Reading antibody mutations against a carboxymuconolactone decarboxylase family protein

The target is a carboxymuconolactone decarboxylase family protein from Euryarchaeota.

Target sequence: MAKVKEEYPDLYKAIVGLNEAAYTGKVIDYRTQKLIALGINAAASDDRATKKQMMSAMKEFGITKDEIVDVLRVVLLTSGMPPFTKSMKILYELVGK

Starting antibody Fv, with heavy (HC) and light (LC) chains each numbered sequentially: VH: QVQLQESGPGLVKPSETLSLTCTVSGFSISIGVDHWVRQAPGKGLEWLGVIWAPDITYYNTPFTSRLTISVDTSKNQFSLKLSSVTAADTAVYYCARIGSGEDVHWGQGTLVTVSS VL: EIVLTQSPDFQSVTPKEKVTITCRASQSVRMSLHWYQQKPDQSPKLLIKHANELASGIPSRFSGSGSGTDFTLTINSLEAEDAATYYCQQVFDDVETFGQGTKLEIK

None of these binders has been made or tested; every structure and binding effect is predicted.

Problem: The first mutant changes LC Ser32 to Lys in CDR-L1. The starting design has no reliable pose, so the serine's contacts are unknown. Does predicted binding go up, go down or stay flat?

Solution: Down. The mutant cannot be placed reliably either, so no contacts explain the result. The starting sequence remains the working design.

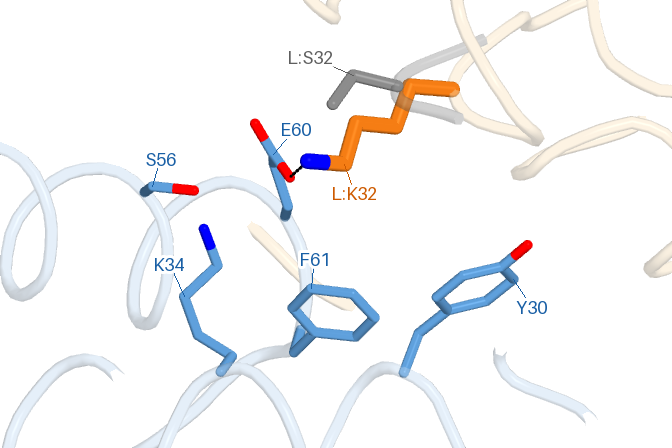
LC Ser32 (gray) to Lys (orange), with target Tyr30, Lys34, Ser56, Glu60 and Phe61 in blue. These views use one predicted model apiece and draw its polar contacts as dashes; the discussion ignores those that don't recur across predictions.

Problem: HC Ile31, in CDR-H1, likewise has no known partners. Is HC Ile31 to Glu a help, a hindrance or neither?

Solution: A predicted help. A credible pose emerges, with the glutamate just grazing target Thr64. A polar residue may suit this spot better, though so faint a contact explains little. The mutation joins the working design.

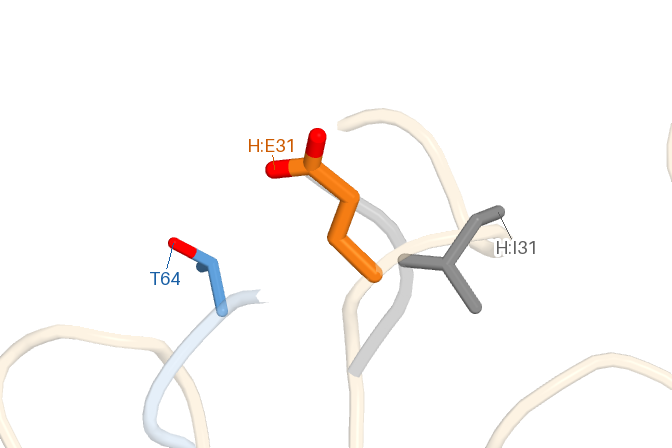
HC Ile31 to Glu beside target Thr64, with the old binder laid onto the new pose.

Problem: LC Asp93, in CDR-L3, hydrogen-bonds through its backbone to target Lys59. Might LC Asp93 to Gln bind more poorly?

Solution: No, binding is expected to be similar. The bond survives, probably because it needs no particular side chain. Elsewhere, LC Glu53 nears the like-charged target Asp29, and LC Ser26 loses its backbone bond to target Lys5. The aspartate stays.

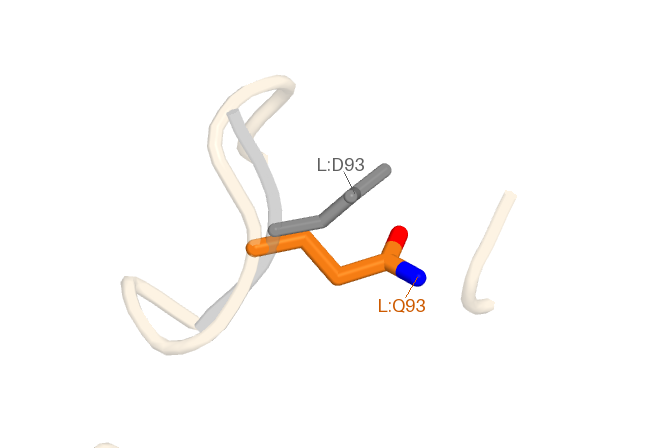
LC Asp93 to Gln, with no target residue near enough to draw.

Problem: LC Val91, also in CDR-L3, makes a backbone hydrogen bond to target Lys59 and rests against target Glu60. Does LC Val91 to Tyr improve binding?

Solution: No, predicted binding is far worse, and the complex loses its well-defined pose. The likely reason is that a tyrosine ring cannot fit where the compact valine sits. The working design keeps valine.

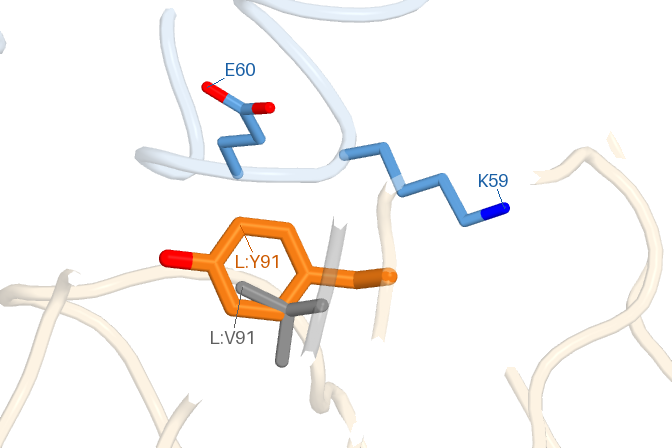
LC Val91 to Tyr, with target Lys59 and Glu60.

Problem: In the same loop, LC Glu96 forms a salt bridge with target Lys59. Is LC Glu96 to Gln likely to be harmful?

Solution: Yes, it is predicted to be very harmful, and no dependable pose remains. Glutamine has nearly the same shape without the charge, which suggests that the salt bridge anchors the binder. The mutation is dropped.

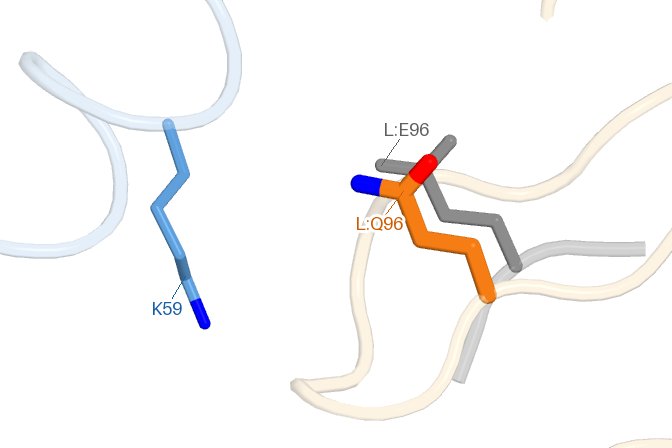
LC Glu96 to Gln, with target Lys59.

Problem: Nearby, LC Asp94 only brushes target Lys59. Does LC Asp94 to Glu affect binding?

Solution: Not noticeably, in the prediction. The longer acid still only brushes the lysine, so the extra reach seems to buy nothing. LC Ser26 again loses its bond to target Lys5. The working design is unchanged.

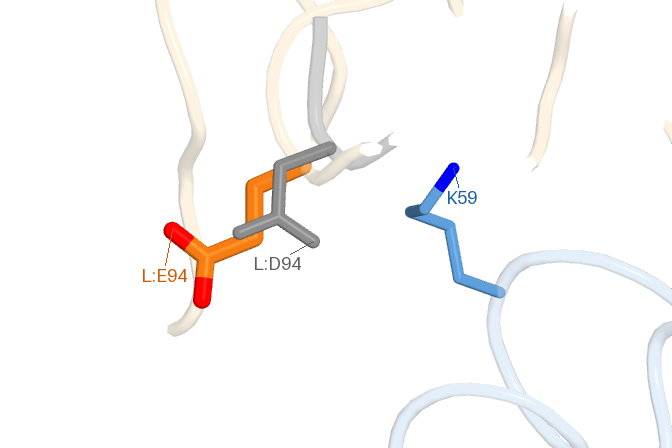
LC Asp94 to Glu, with target Lys59.

Problem: HC Trp52, in CDR-H2, lies against target Met55, Met58 and Lys59. Does HC Trp52 to Phe send binding up, send it down or leave it flat?

Solution: Up, by a large predicted margin. Phenylalanine keeps those partners, while HC Ala53 now meets target Met58 and HC Ile56 meets target Met55. The smaller ring probably lets the loop settle onto this hydrophobic patch. LC Ser26 and LC Ser67 let go of target Lys5 and Glu20, respectively. The mutation is carried forward.

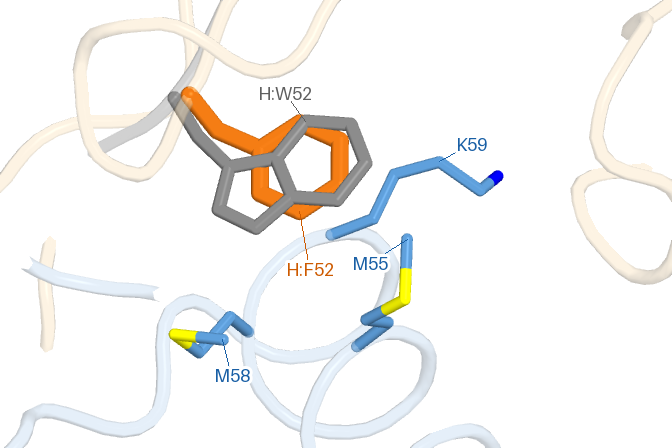
HC Trp52 to Phe, with target Met55, Met58 and Lys59.

Problem: LC Glu96 to Arg reverses the charge of the CDR-L3 residue paired with target Lys59. Is that a help, a hindrance or neither?

Solution: A major hindrance, as modelled. Arginine hydrogen-bonds to the lysine's backbone and LC Asp94 takes over the salt bridge, but LC Val91 and LC Asp93 lose their backbone bonds to the lysine. Together with the glutamine mutant, this points to a need for negative charge here. Glutamate stays.

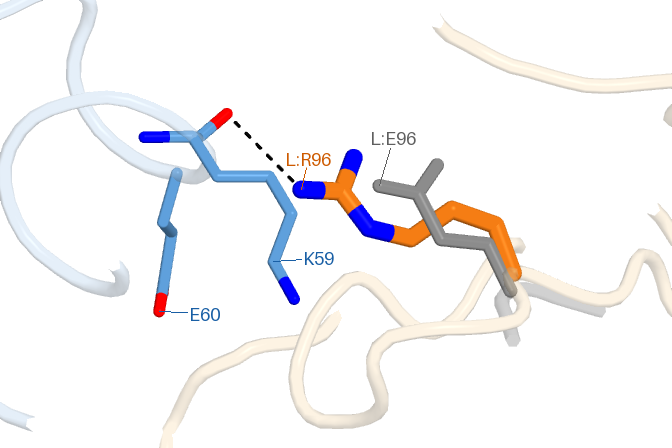
LC Glu96 to Arg, with target Lys59 and Glu60.

Problem: HC Val33, in CDR-H1, sits against target Lys59. Might HC Val33 to Leu bind more poorly?

Solution: Yes, much poorer binding is expected. Leucine reaches target Met58 as well as Lys59, but HC Phe52 loses the lysine, and HC Ala53 and HC Ile56 lose the methionines. The added bulk seems to push CDR-H2 out of place, and valine is retained.

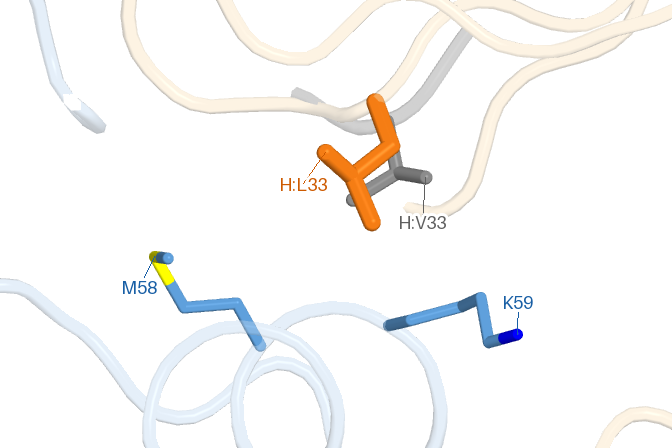
HC Val33 to Leu near target Met58 and Lys59, with the old binder laid onto the new pose.

Problem: In CDR-H2, HC Phe52 covers target Met55, Met58 and Lys59. Does HC Phe52 to Ile make a better binder?

Solution: No, computed binding is far worse. Isoleucine holds target Met58 and Lys59 but misses Met55. HC Ala53 and HC Ile56 come off the methionines, and LC Arg30 comes off target Tyr23. A single flat ring apparently fits better than either a double ring or a branched chain. Phenylalanine stays.

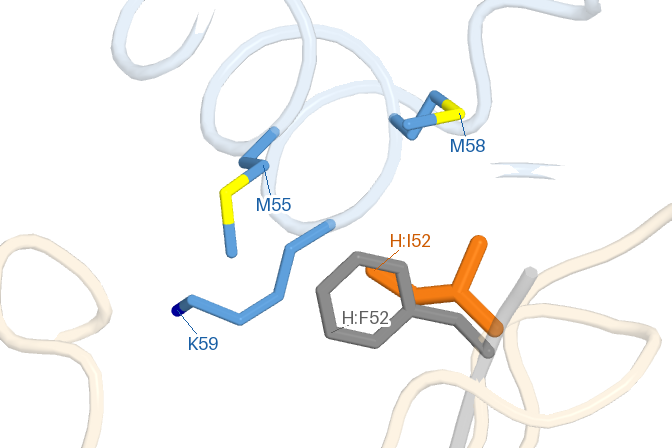
HC Phe52 to Ile, with target Met55, Met58 and Lys59.

Problem: HC Glu102, in CDR-H3, forms a salt bridge with target Arg31 and leans on target Phe61. Is HC Glu102 to Gly likely to do harm?

Solution: Yes, harm is predicted. Glycine makes a backbone-to-backbone hydrogen bond with target Phe61. HC Val33, Pro54 and Ile98 gain contacts, while HC Ala53, Ile56 and Tyr58 lose theirs. The reshuffle presumably cannot repay the missing salt bridge, and the mutant is set aside.

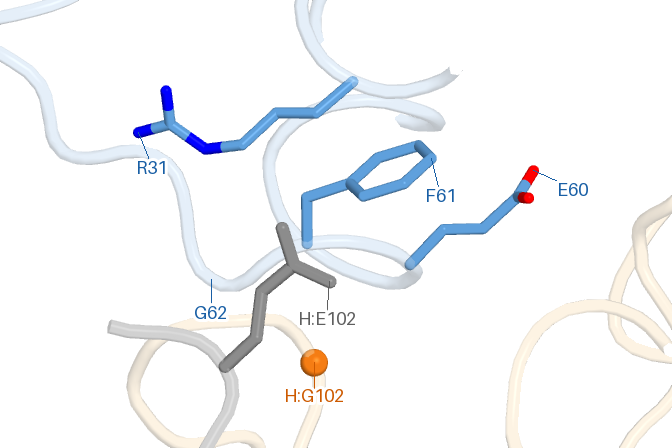
HC Glu102 to Gly, with target Arg31, Glu60, Phe61 and Gly62.

Problem: HC Tyr58, in CDR-H2, lies along target Lys59. Does HC Tyr58 to Val affect binding?

Solution: It seems to: predicted binding weakens. Valine only skims target Met55. HC His35 picks up the lysine and HC Val33 reaches target Met58, but HC Ala53 and HC Ile56 leave the methionines, and LC His50 loses its hydrogen bond to target Glu60. Valine is probably too short to replace the ring, so tyrosine stays.

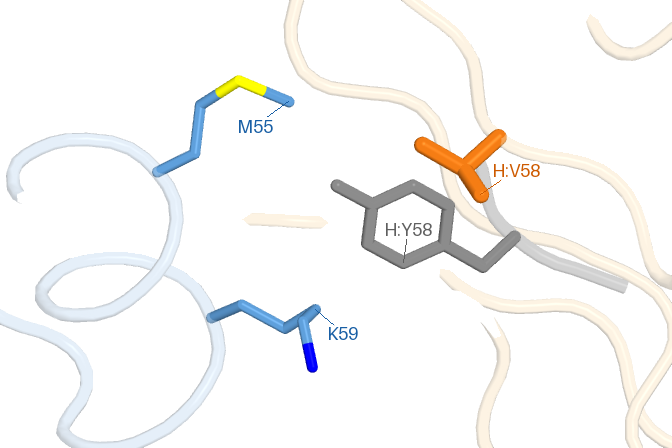
HC Tyr58 to Val, with target Met55 and Lys59.

Problem: This mutant combines HC Pro54 to Lys in CDR-H2 with LC Arg30 to Ile in CDR-L1. The proline hardly reaches target Val95. The arginine contacts target Asn19 and Tyr23, close to the like-charged target Lys34. Is binding up, down or flat?

Solution: Up, in the prediction. HC Lys54 bonds backbone to backbone with target Leu94 and rests on target Val95 and Gly96. LC Ile30 nestles against target Tyr23 and Tyr30, and HC Glu31 settles onto target Thr64. A freer backbone and relief from charge repulsion may each contribute, but their effects cannot be separated. Both mutations enter the working design.

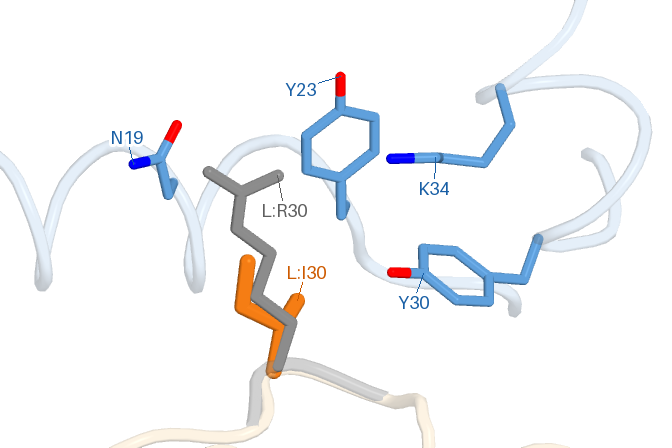
LC Arg30 to Ile, with target Asn19, Tyr23, Tyr30 and Lys34.

Problem: HC Val33 to Thr comes paired with LC Ile30 to Asn. The CDR-H1 valine touches target Lys59, and the CDR-L1 isoleucine touches target Tyr23 and Tyr30. Is the pair a help, a hindrance or neither?

Solution: Neither, really, as computed. Threonine keeps the lysine contact and hydrogen-bonds to the backbone of target Met58, which HC Phe52 no longer touches. Asparagine only grazes target Asn19, Glu20, Tyr23 and Tyr30. The new bond may offset lost packing, or both mutations may matter little. Neither is kept.

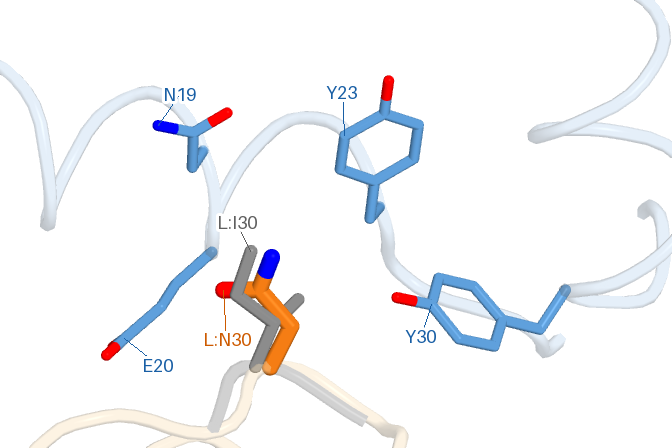
LC Ile30 to Asn, with target Asn19, Glu20, Tyr23 and Tyr30.

Problem: HC Lys54, in CDR-H2, holds the target stretch from Leu94 to Gly96. LC His50, in CDR-L2, sits among target Tyr30, Glu60 and Phe61 and hydrogen-bonds to the glutamate. Might HC Lys54 to Leu plus LC His50 to Tyr bind more poorly?

Solution: Yes, far poorer binding is expected. Leucine finds no lasting contact. Tyrosine stays against target Glu60 and Phe61, bonding to the glutamate's backbone, but loses target Tyr30. HC contacts also shift, with HC Tyr58 moving from target Lys59 to Met55. Either the lost hold or the larger ring could be responsible, and both mutations are dropped.

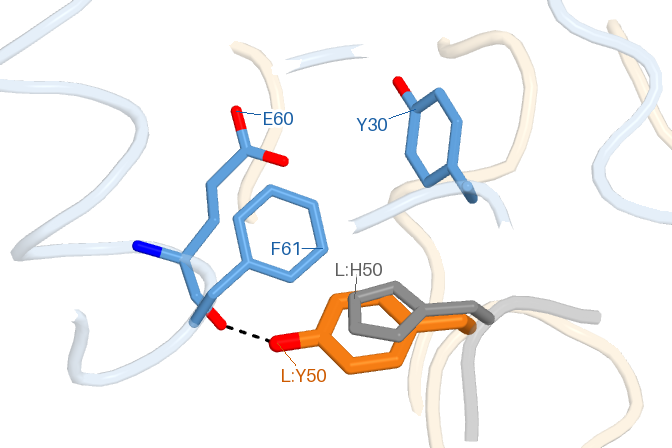
LC His50 to Tyr, with target Tyr30, Glu60 and Phe61.

The best design overall carries HC Ile31 to Glu, HC Trp52 to Phe, HC Pro54 to Lys and LC Arg30 to Ile. It has a confidently modelled interface and is predicted to bind far better than the start.

Final sequence: VH: QVQLQESGPGLVKPSETLSLTCTVSGFSISEGVDHWVRQAPGKGLEWLGVIFAKDITYYNTPFTSRLTISVDTSKNQFSLKLSSVTAADTAVYYCARIGSGEDVHWGQGTLVTVSS VL: EIVLTQSPDFQSVTPKEKVTITCRASQSVIMSLHWYQQKPDQSPKLLIKHANELASGIPSRFSGSGSGTDFTLTINSLEAEDAATYYCQQVFDDVETFGQGTKLEIK

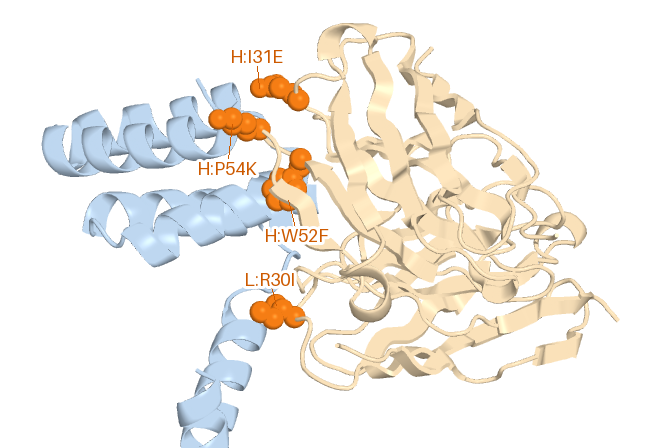
The final complex, with the target pale blue, the binder pale orange and the side chains that differ from the start as orange spheres.

The predictions favor a binder that surrounds target Lys59, with an acid at LC position 96, backbone hydrogen bonds from LC Val91 and Asp93, and packing from HC Val33, Phe52 and Tyr58. Target Met55 and Met58 are best served by phenylalanine at HC position 52, supported by HC Ala53 and Ile56. An acid at HC position 102 pairs with target Arg31, while LC Ser32 and His50 hydrogen-bond to target Glu60.

Around that core, the predictions favor HC Glu31 and, as a pair, HC Lys54 near the target's C-terminus and LC Ile30 against its tyrosines. LC positions 93 and 94 tolerate the modest polar changes tried. The things to avoid are removing the acids at LC 96 or HC 102, adding bulk at LC 91 or HC 33, trading the rings at HC 52 or 58 for branched side chains, putting lysine at LC 32, and combining HC Leu54 with LC Tyr50.